Biochemist: The target is a type II toxin-antitoxin system VapC family toxin from Acetobacteraceae, possibly one domain of it, and the binder is a 69-residue minibinder.
Target: MYLLSTQATLDAAAGMSGRLATVEAADIHLSVISAARAKSEISQSKGASDYLRNLRRLVSLVKSHGHLIPVDETVADRWAELLSTDLQVTENGLNVALDDDNRLVVATALVFNLILLEAPQPYHGTLSLSALAL
Starting binder: SERRRREEEERRAEERDRALEEFLASGAARSITLGELRARFFDRSALAGYEEFPSFSAFLAFLREQSAQ

Predicted starting complex, target first:
């Protein structure tokens, strides 16, 4: 069972092929945080309305399986633990801190014991997080 | 015309939304892959539009710059 990272959600809305294309939709979970962040990032670009519609369609399918995951107290408690941990991602060749909203996505993966669909990042090893590259 | 093109694009998008709603209601959604979702229900104009970019985020930044001109 998989959880889409925010980046994987964006890639799926863009119509990415490869390994992601063969994944059964019923095996996919999505955090409400990743859905909202992806919507925000696409909405900031004029002319990206087709991608926004495709994001909505992806979310509708995930929701139809009951796999759209809200932030509840258990996820929030795990998130609080992650806020005090040094979690780094690589952006443009530089290591920067994993932002607070994506820490909620990571907390969701940990609480639900899901494999995070995300390209390799430094923080995966810090947390012993199960991750799978696209 | 531009108006006619926008109207046709809107009509096609509505058809895809309606088709997806019917598909989800049918129960057939239990066995679909993400590739099949893309192929059957995504707007064609958005498919594979960014393959010459290092990431989708880079492509979105490019679209923002195009709109600013």
């Amino acid at each position: 069972m998989y959880l889409l990272s925010t980046q994987a959600t964006l890639d799926a809305a863009a119509g990415m092929s490869g390994r992601l294309a063969t994944v059964e939709a019923a095996d996919i979970h999505l955090s409400v945080i990743s859905a909202a962040r992806a919507k925000s990032e696409i909405s900031q670009s004029k002319g990206a309305s087709d991608y926004l519609r495709n994001l909505r369609r992806l979310v509708s399918l995930v929701k139809s399986h009951g796999h759209l995951i809200p932030v509840d107290e258990t996820v929030a408690d795990r998130w609080a633990e992650l806020l005090s941990t040094d979690l780094q991602v690589t952006e443009n060749g530089l290591n920067v801190a994993l932002d607070d909203d994506n820490r909620l996505v990571v907390a969701t993966a940990l609480v639900f014991n899901l494999i995070l669909l995300e390209a390799p990042q430094p923080y995966h090893g810090t947390l012993s997080l199960s991750a799978l590259a696209l | 015309s531009e108006r006619r093109r926008r109207e046709e694009e809107e009509r096609r998008a509505e058809e895809r939304d309606r088709a997806l709603e019917e598909f989800l209601a049918s129960g057939a959604a239990r066995s679909i892959t993400l590739g099949e979702l893309r192929a059957r229900f995504f707007d064609r104009s958005a498919l594979a539009g960014y393959e010459e970019f290092p990431s989708f985020s880079a492509f979105l930044a490019f679209l923002r710059e195009q709109s600013a001109q």
Every structure and every effect discussed here was computed from modelled interfaces; none was measured in an experiment. The first variant is D43K, in the loop after the binder's helix 2. How does it compare with the template in its binding to the target?

Structural biologist: It is predicted to bind worse, so the template stays as it was. In the template, the binder's D43 forms salt bridges with R53 and R57 of the target, and its backbone hydrogen-bonds to N54. K43 pairs with the target's D50 instead. The likely reason is charge: a lysine is poorly suited to a spot beside two arginines.

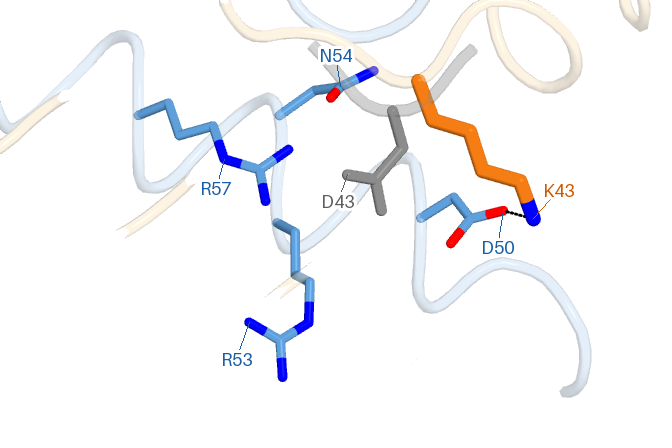
Close-up of D43K, with the old side chain in gray, the new one in orange and target residues D50, R53, N54 and R57 in blue. Dashes in these pictures mark polar contacts in a single prediction; only those that persist from model to model count as bonds in the text.

Biochemist: Next, Y50L, in the loop before the binder's helix 3. Y50 packs against A14 and M16 of the target. Is the edit favourable or unfavourable for binding?

Structural biologist: Favourable, by prediction, and L50 enters the template. The leucine keeps its contact with the target's M16 and swaps A14 for Y51. Nearby, the binder's L47 now reaches G47 and Y51 of the target, while S45 of the binder gives up a hydrogen bond to D50. A smaller, purely greasy side chain probably suits this patch better than a tyrosine.

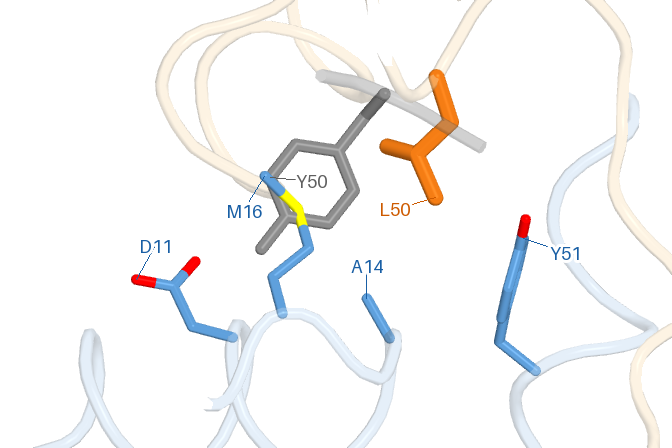
Close-up of Y50L with target residues D11, A14, M16 and Y51.

Biochemist: Now D17H, on the binder's helix 1, where D17 forms salt bridges with R56 and R57 of the target. True or false: the edit changes predicted binding very little?

Structural biologist: False; binding is predicted to deteriorate, and D17 stays. H17 still packs on both arginines and hydrogen-bonds to R56, but the salt bridges are gone. Histidine is mostly neutral, so it probably can't replace the aspartate's negative charge. Some contacts further along the binder also disappear, including the one between its I32 and the target's L61.

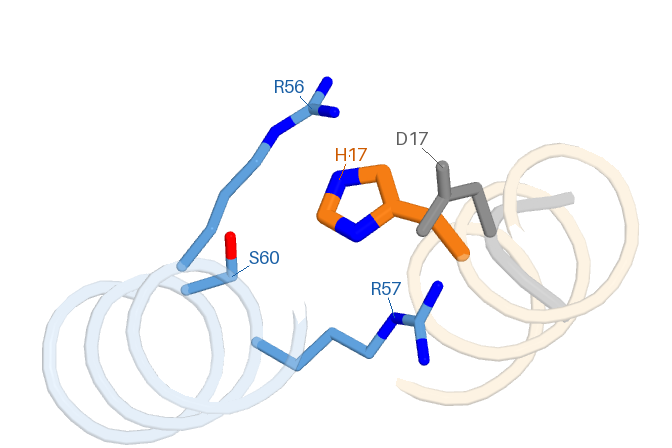
Close-up of D17H with target residues R56, R57 and S60.

Biochemist: The next variant combines D17S on helix 1, L34A on helix 2 and L47F in the loop before helix 3. In the template, L34 sits against L20, A25 and I28 of the target, and L47 against G47, A48 and Y51. How does it compare?

Structural biologist: It is predicted to bind far worse, and the template is unchanged. The model no longer places the binder reliably, so there are no new contacts to interpret. D17S removes a charge that faces arginines and L34A trims a greasy contact, and either could contribute. With three edits made together, the blame can't be divided.

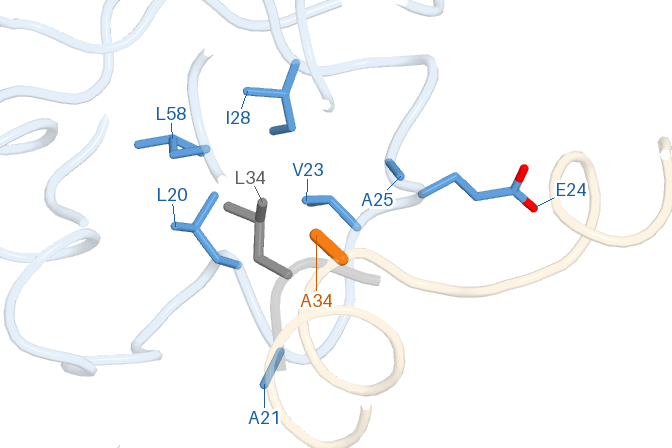
Close-up of L34A with target residues L20, A21, V23, E24, A25, I28 and L58.

Biochemist: Another triple: F42L after helix 2, with F56Q and R64Q on helix 3. F42 packs on the target's A13, N54 and R57; F56 on L10, A14, I42 and Y51; R64 hydrogen-bonds to S45. Favourable or unfavourable?

Structural biologist: Strongly unfavourable, according to the predictions, and none of the three is kept. Again the binder has no dependable placement. F56Q puts a polar side chain into a largely greasy pocket of the target, which is a plausible contributor, but this variant can't separate it from the other two.

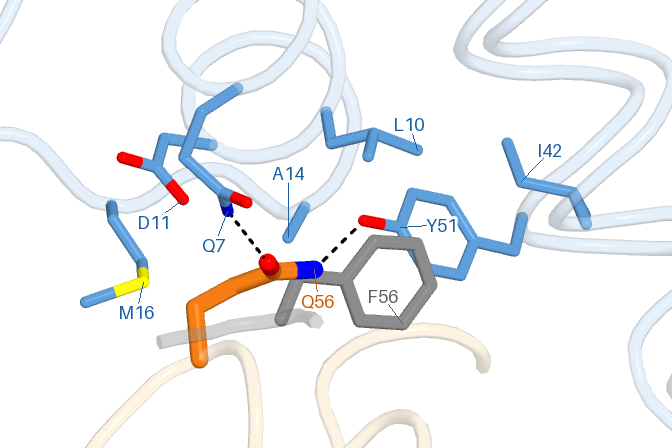
Close-up of F56Q with target residues Q7, L10, D11, A14, M16, I42 and Y51.

Biochemist: Then S31T and G49N, both in loops, together with L63K on helix 3. S31 only grazes the target's E24, G49 touches nothing, and L63 packs on S45. True or false: predicted binding hardly changes?

Structural biologist: False; it is predicted to deteriorate, and the template stands. K63 leaves S45 for the target's M16, while the binder's L50 loses M16, F42 loses R57 and L47 loses G47. Exchanging a greasy leucine for a charged lysine may be part of the cause, though the edits were made together.

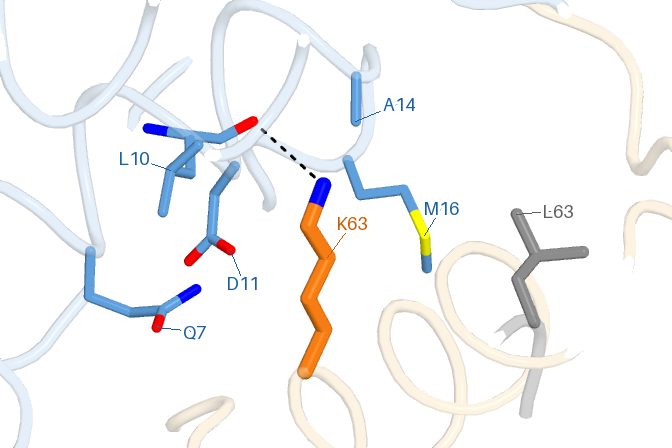
Close-up of L63K, the old binder laid onto the new pose, with target residues Q7, L10, D11, A14 and M16.

Biochemist: Next come F41W at the end of helix 2, A46W in the following loop and R64T on helix 3. F41's backbone hydrogen-bonds to the target's R57, A46 lies lightly against Y51, and R64 hydrogen-bonds to S45. How does this variant compare with the template?

Structural biologist: Far worse, as modelled, so the template remains. The binder's position on the target is lost. Two bulky tryptophans may simply not fit, but the result belongs to all three edits.

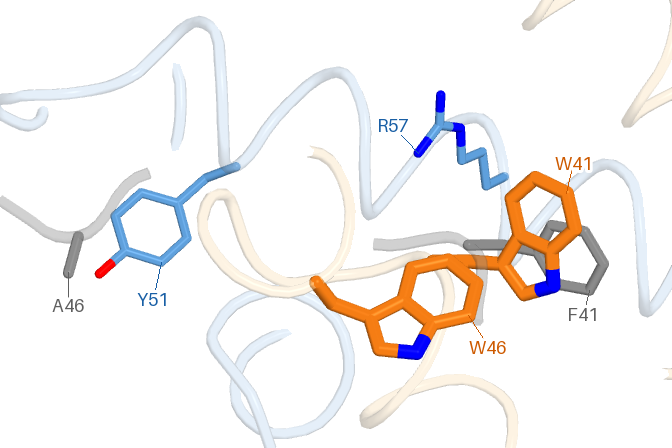
Close-up of F41W and A46W with target residues Y51 and R57.

Biochemist: And T33F, R38H and D43R? The side chain of T33 hydrogen-bonds to the backbone of the target's A21, that of R38 to the backbone of G15, and D43 has its salt bridges to R53 and R57.

Structural biologist: Unfavourable by a wide margin in the predictions; nothing is carried forward. No trustworthy pose survives. D43R sets a positive charge against the target's arginines, which agrees with the poor showing of D43K, but T33F and R38H could matter just as much.

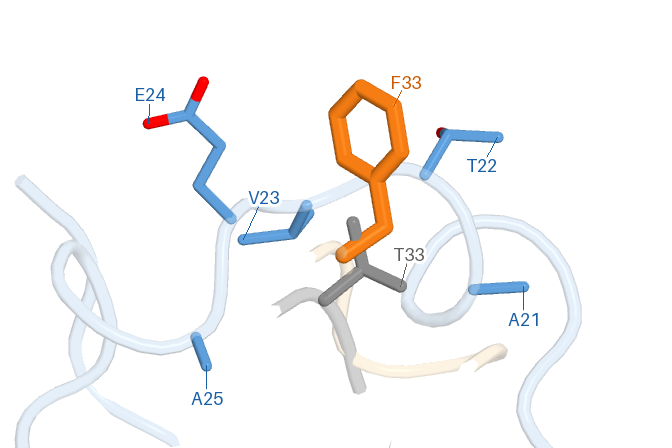
Close-up of T33F with target residues A21, T22, V23, E24 and A25.

Biochemist: A single edit now, L47Y, in the loop before helix 3. True or false: it changes predicted binding very little?

Structural biologist: True; the two are predicted to bind about equally, and L47 is retained. The leucine packs on G47, A48 and Y51 of the target, whereas Y47 makes only light contact with K46, G47 and Y51. This position seems to tolerate a change in size and polarity.

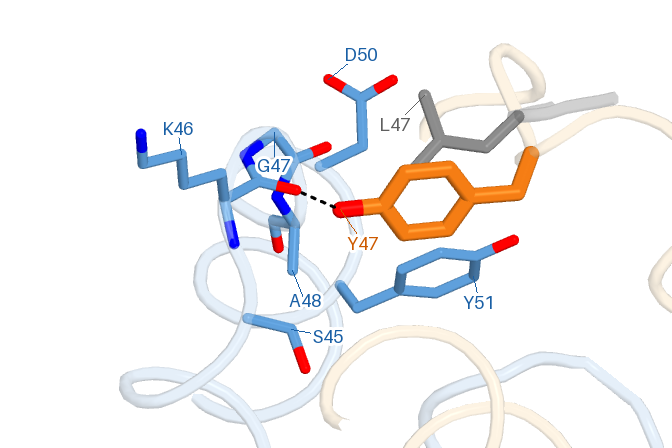
Close-up of L47Y with target residues S45, K46, G47, A48, D50 and Y51.

Biochemist: Next, A29S in the loop after helix 1, R38Q on helix 2 and A61R on helix 3. A29's backbone hydrogen-bonds to the target's H65, and A61 has no contact. How does the variant compare?

Structural biologist: It is predicted to bind better, and all three edits join the template. S29 keeps a hydrogen bond to H65, now through its side chain. Q38 trades the target's G15 for hydrogen bonds to the backbone of A12 and to S17. R61 just reaches N92. A few greasy contacts are lost, such as the binder's L37 on L58, so the contacts don't fully explain the gain, nor do they show which edit earns it.

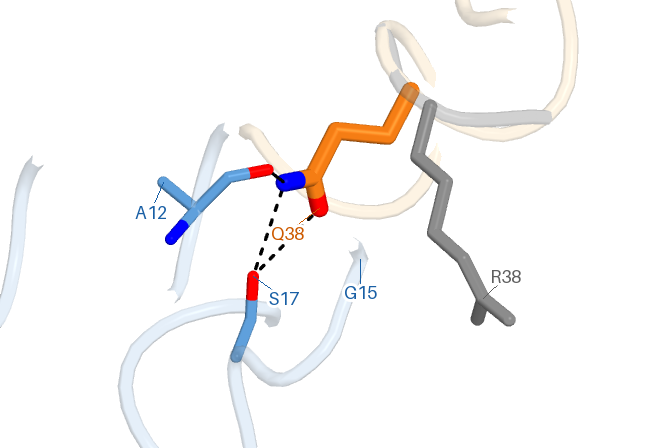
Close-up of R38Q with target residues A12, G15 and S17.

Biochemist: A46S, in the loop after helix 2: favourable or unfavourable?

Structural biologist: Neither; it looks neutral in the predictions, and A46 stays. Alanine and serine both touch the target's Y51 only lightly. The two are close in size, and the added hydroxyl finds no partner on the target.

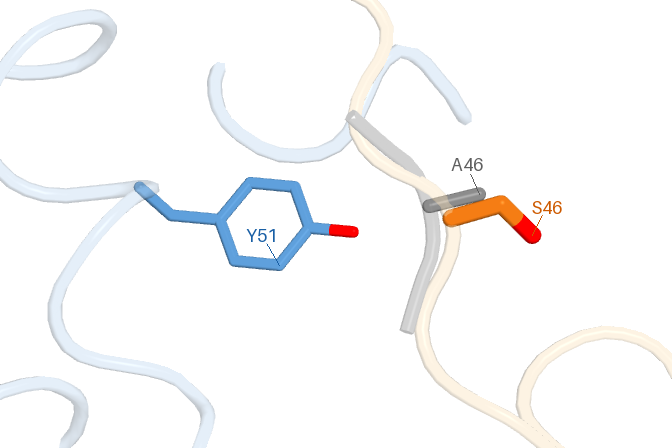
Close-up of A46S with target residue Y51.

Biochemist: Back to helix 2, with Q38T. True or false: little change in predicted binding?

Structural biologist: True; it comes out about level, and Q38 is kept. T38 loses the hydrogen bonds to A12 and S17 and merely brushes A12, probably because it is shorter. Those bonds therefore seem to add little to the predicted binding.

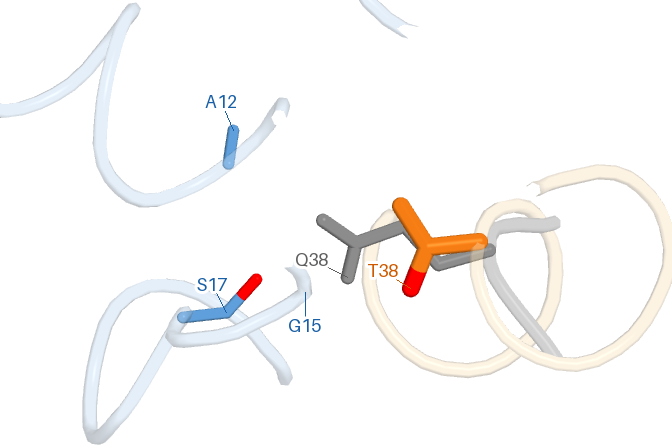
Close-up of Q38T with target residues A12, G15 and S17.

Biochemist: Now R16W on helix 1, L47E in the loop and F56M on helix 3. R16 packs on the target's R57. How does this one compare with the template?

Structural biologist: It is expected to bind worse, and the template holds. W16 still packs on R57. E47 keeps Y51 but loses G47 and A48, and M56 loses I42 while keeping L10, A14 and Y51. Methionine lacks the aromatic ring of F56, which may count here, but the three edits can't be told apart.

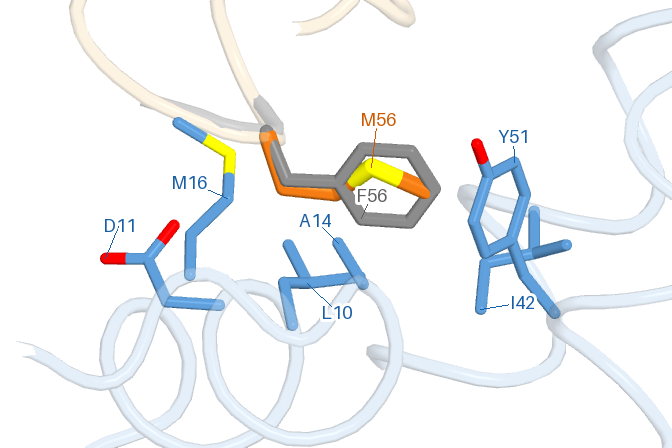
Close-up of F56M with target residues L10, D11, A14, M16, I42 and Y51.

Biochemist: S67E, near the end of helix 3, where S67 makes no steady contact with the target. Favourable or unfavourable?

Structural biologist: Favourable, in the predictions, and E67 joins the template. Its side chain hydrogen-bonds to the target's S45 and to the backbone of K46 and G47. Alongside it, the binder's R64 gains a salt bridge with E41, and L63 now packs on G47 and A48. The longer, charged side chain probably reaches polar partners that serine could not.

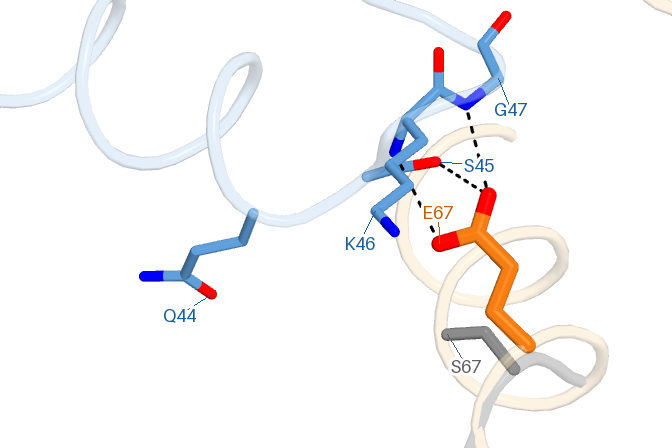
Close-up of S67E with target residues Q44, S45, K46 and G47.

Biochemist: F41V, at the end of helix 2, on its own. True or false: predicted binding barely moves?

Structural biologist: False; it is predicted to deteriorate severely, and F41 stays. The only listed contact of F41 is its backbone hydrogen bond to the target's R57; V41 lies loosely near N54 and R57. That is too little to explain so large a drop. Perhaps the bulky ring supports the binder's own fold.

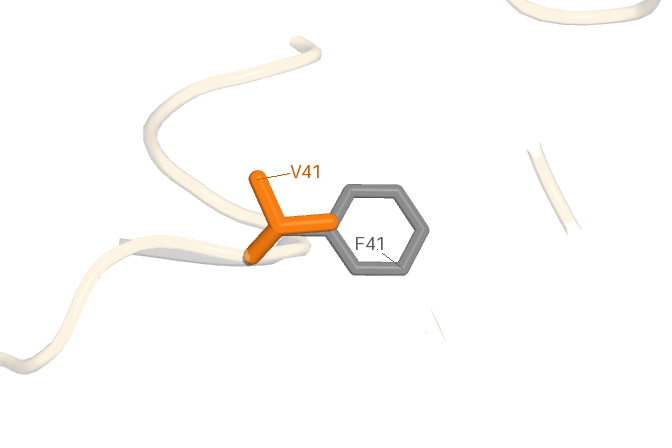
Close-up of F41V, with no target residue close enough to be drawn.

Biochemist: Next, L37I on helix 2 with F56L and S57A on helix 3. L37 packs on the target's L61, and S57 hydrogen-bonds to Q7. How does it compare?

Structural biologist: Worse, by prediction, and the template is unchanged. I37 keeps L61, L56 loses I42, and A57 can no longer hydrogen-bond to Q7. Losing an aromatic ring and a hydroxyl may both hurt, but the variant doesn't separate them.

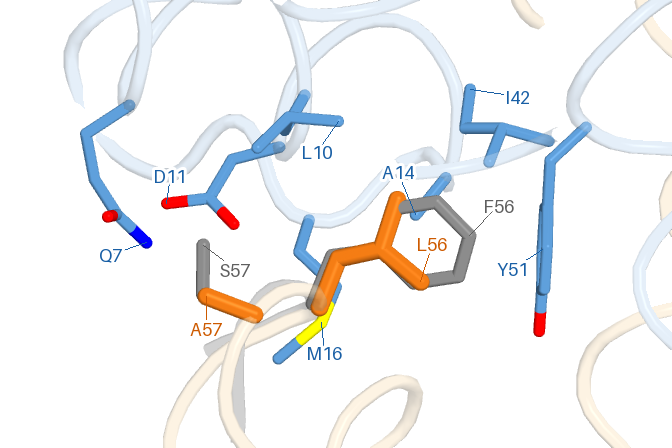
Close-up of F56L and S57A with target residues Q7, L10, D11, A14, M16, I42 and Y51.

Biochemist: And F56K alone? There is an acid, D11, beside that pocket on the target.

Structural biologist: Unfavourable, the predictions say, so F56 remains. K56 does form a salt bridge with D11, and it still packs on L10, A14 and Y51, but it loses I42. The new charge pair apparently doesn't repay the loss of a greasy aromatic side chain.

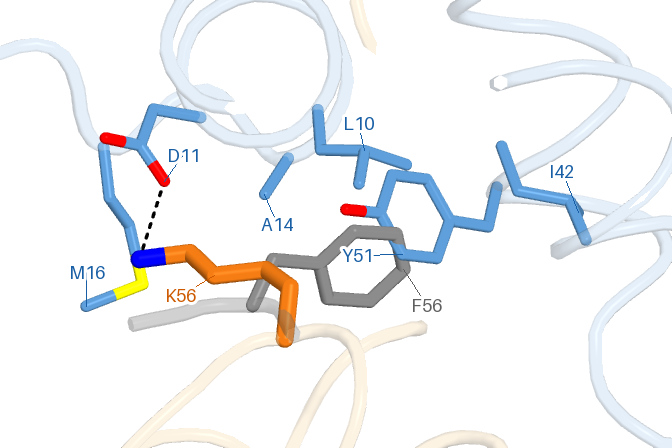
Close-up of F56K with target residues L10, D11, A14, M16, I42 and Y51.

Biochemist: Which design comes out on top overall?

Structural biologist: The template that carries Y50L, A29S, R38Q, A61R and S67E. It is predicted to bind far better than the starting binder, with a confidently modelled interface.
Final binder: SERRRREEEERRAEERDRALEEFLASGASRSITLGELQARFFDRSALAGLEEFPSFSAFLRFLREQEAQ

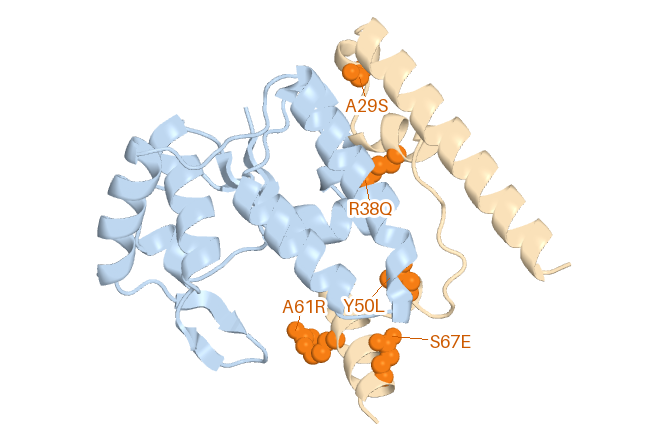
The whole final complex, target in pale blue and binder in pale orange, with the side chains that differ from the start as orange spheres.

Biochemist: So what does this target want from a binder?

Structural biologist: The predictions favor acids facing the target's arginines: D17 towards R56 and R57, and D43 towards R53 and R57. Avoid a neutral histidine at 17 or a lysine at 43. At 56 they favor phenylalanine, set among L10, A14, I42 and Y51 of the target. Lysine alone does worse there, and glutamine, methionine and leucine appear only in variants that lose ground alongside other edits. Position 50 prefers leucine to tyrosine, and position 67 prefers glutamate, which reaches S45, K46 and G47. F41 should stay rather than become valine, even though its target contacts don't say why.

Keeping L34 and L63 greasy looks sensible, but the evidence comes from combined edits. Positions 38, 46 and 47 are more forgiving: Q or T, A or S, and L or Y, respectively, come out about level. The gain from S29, Q38 and R61 belongs to the three together.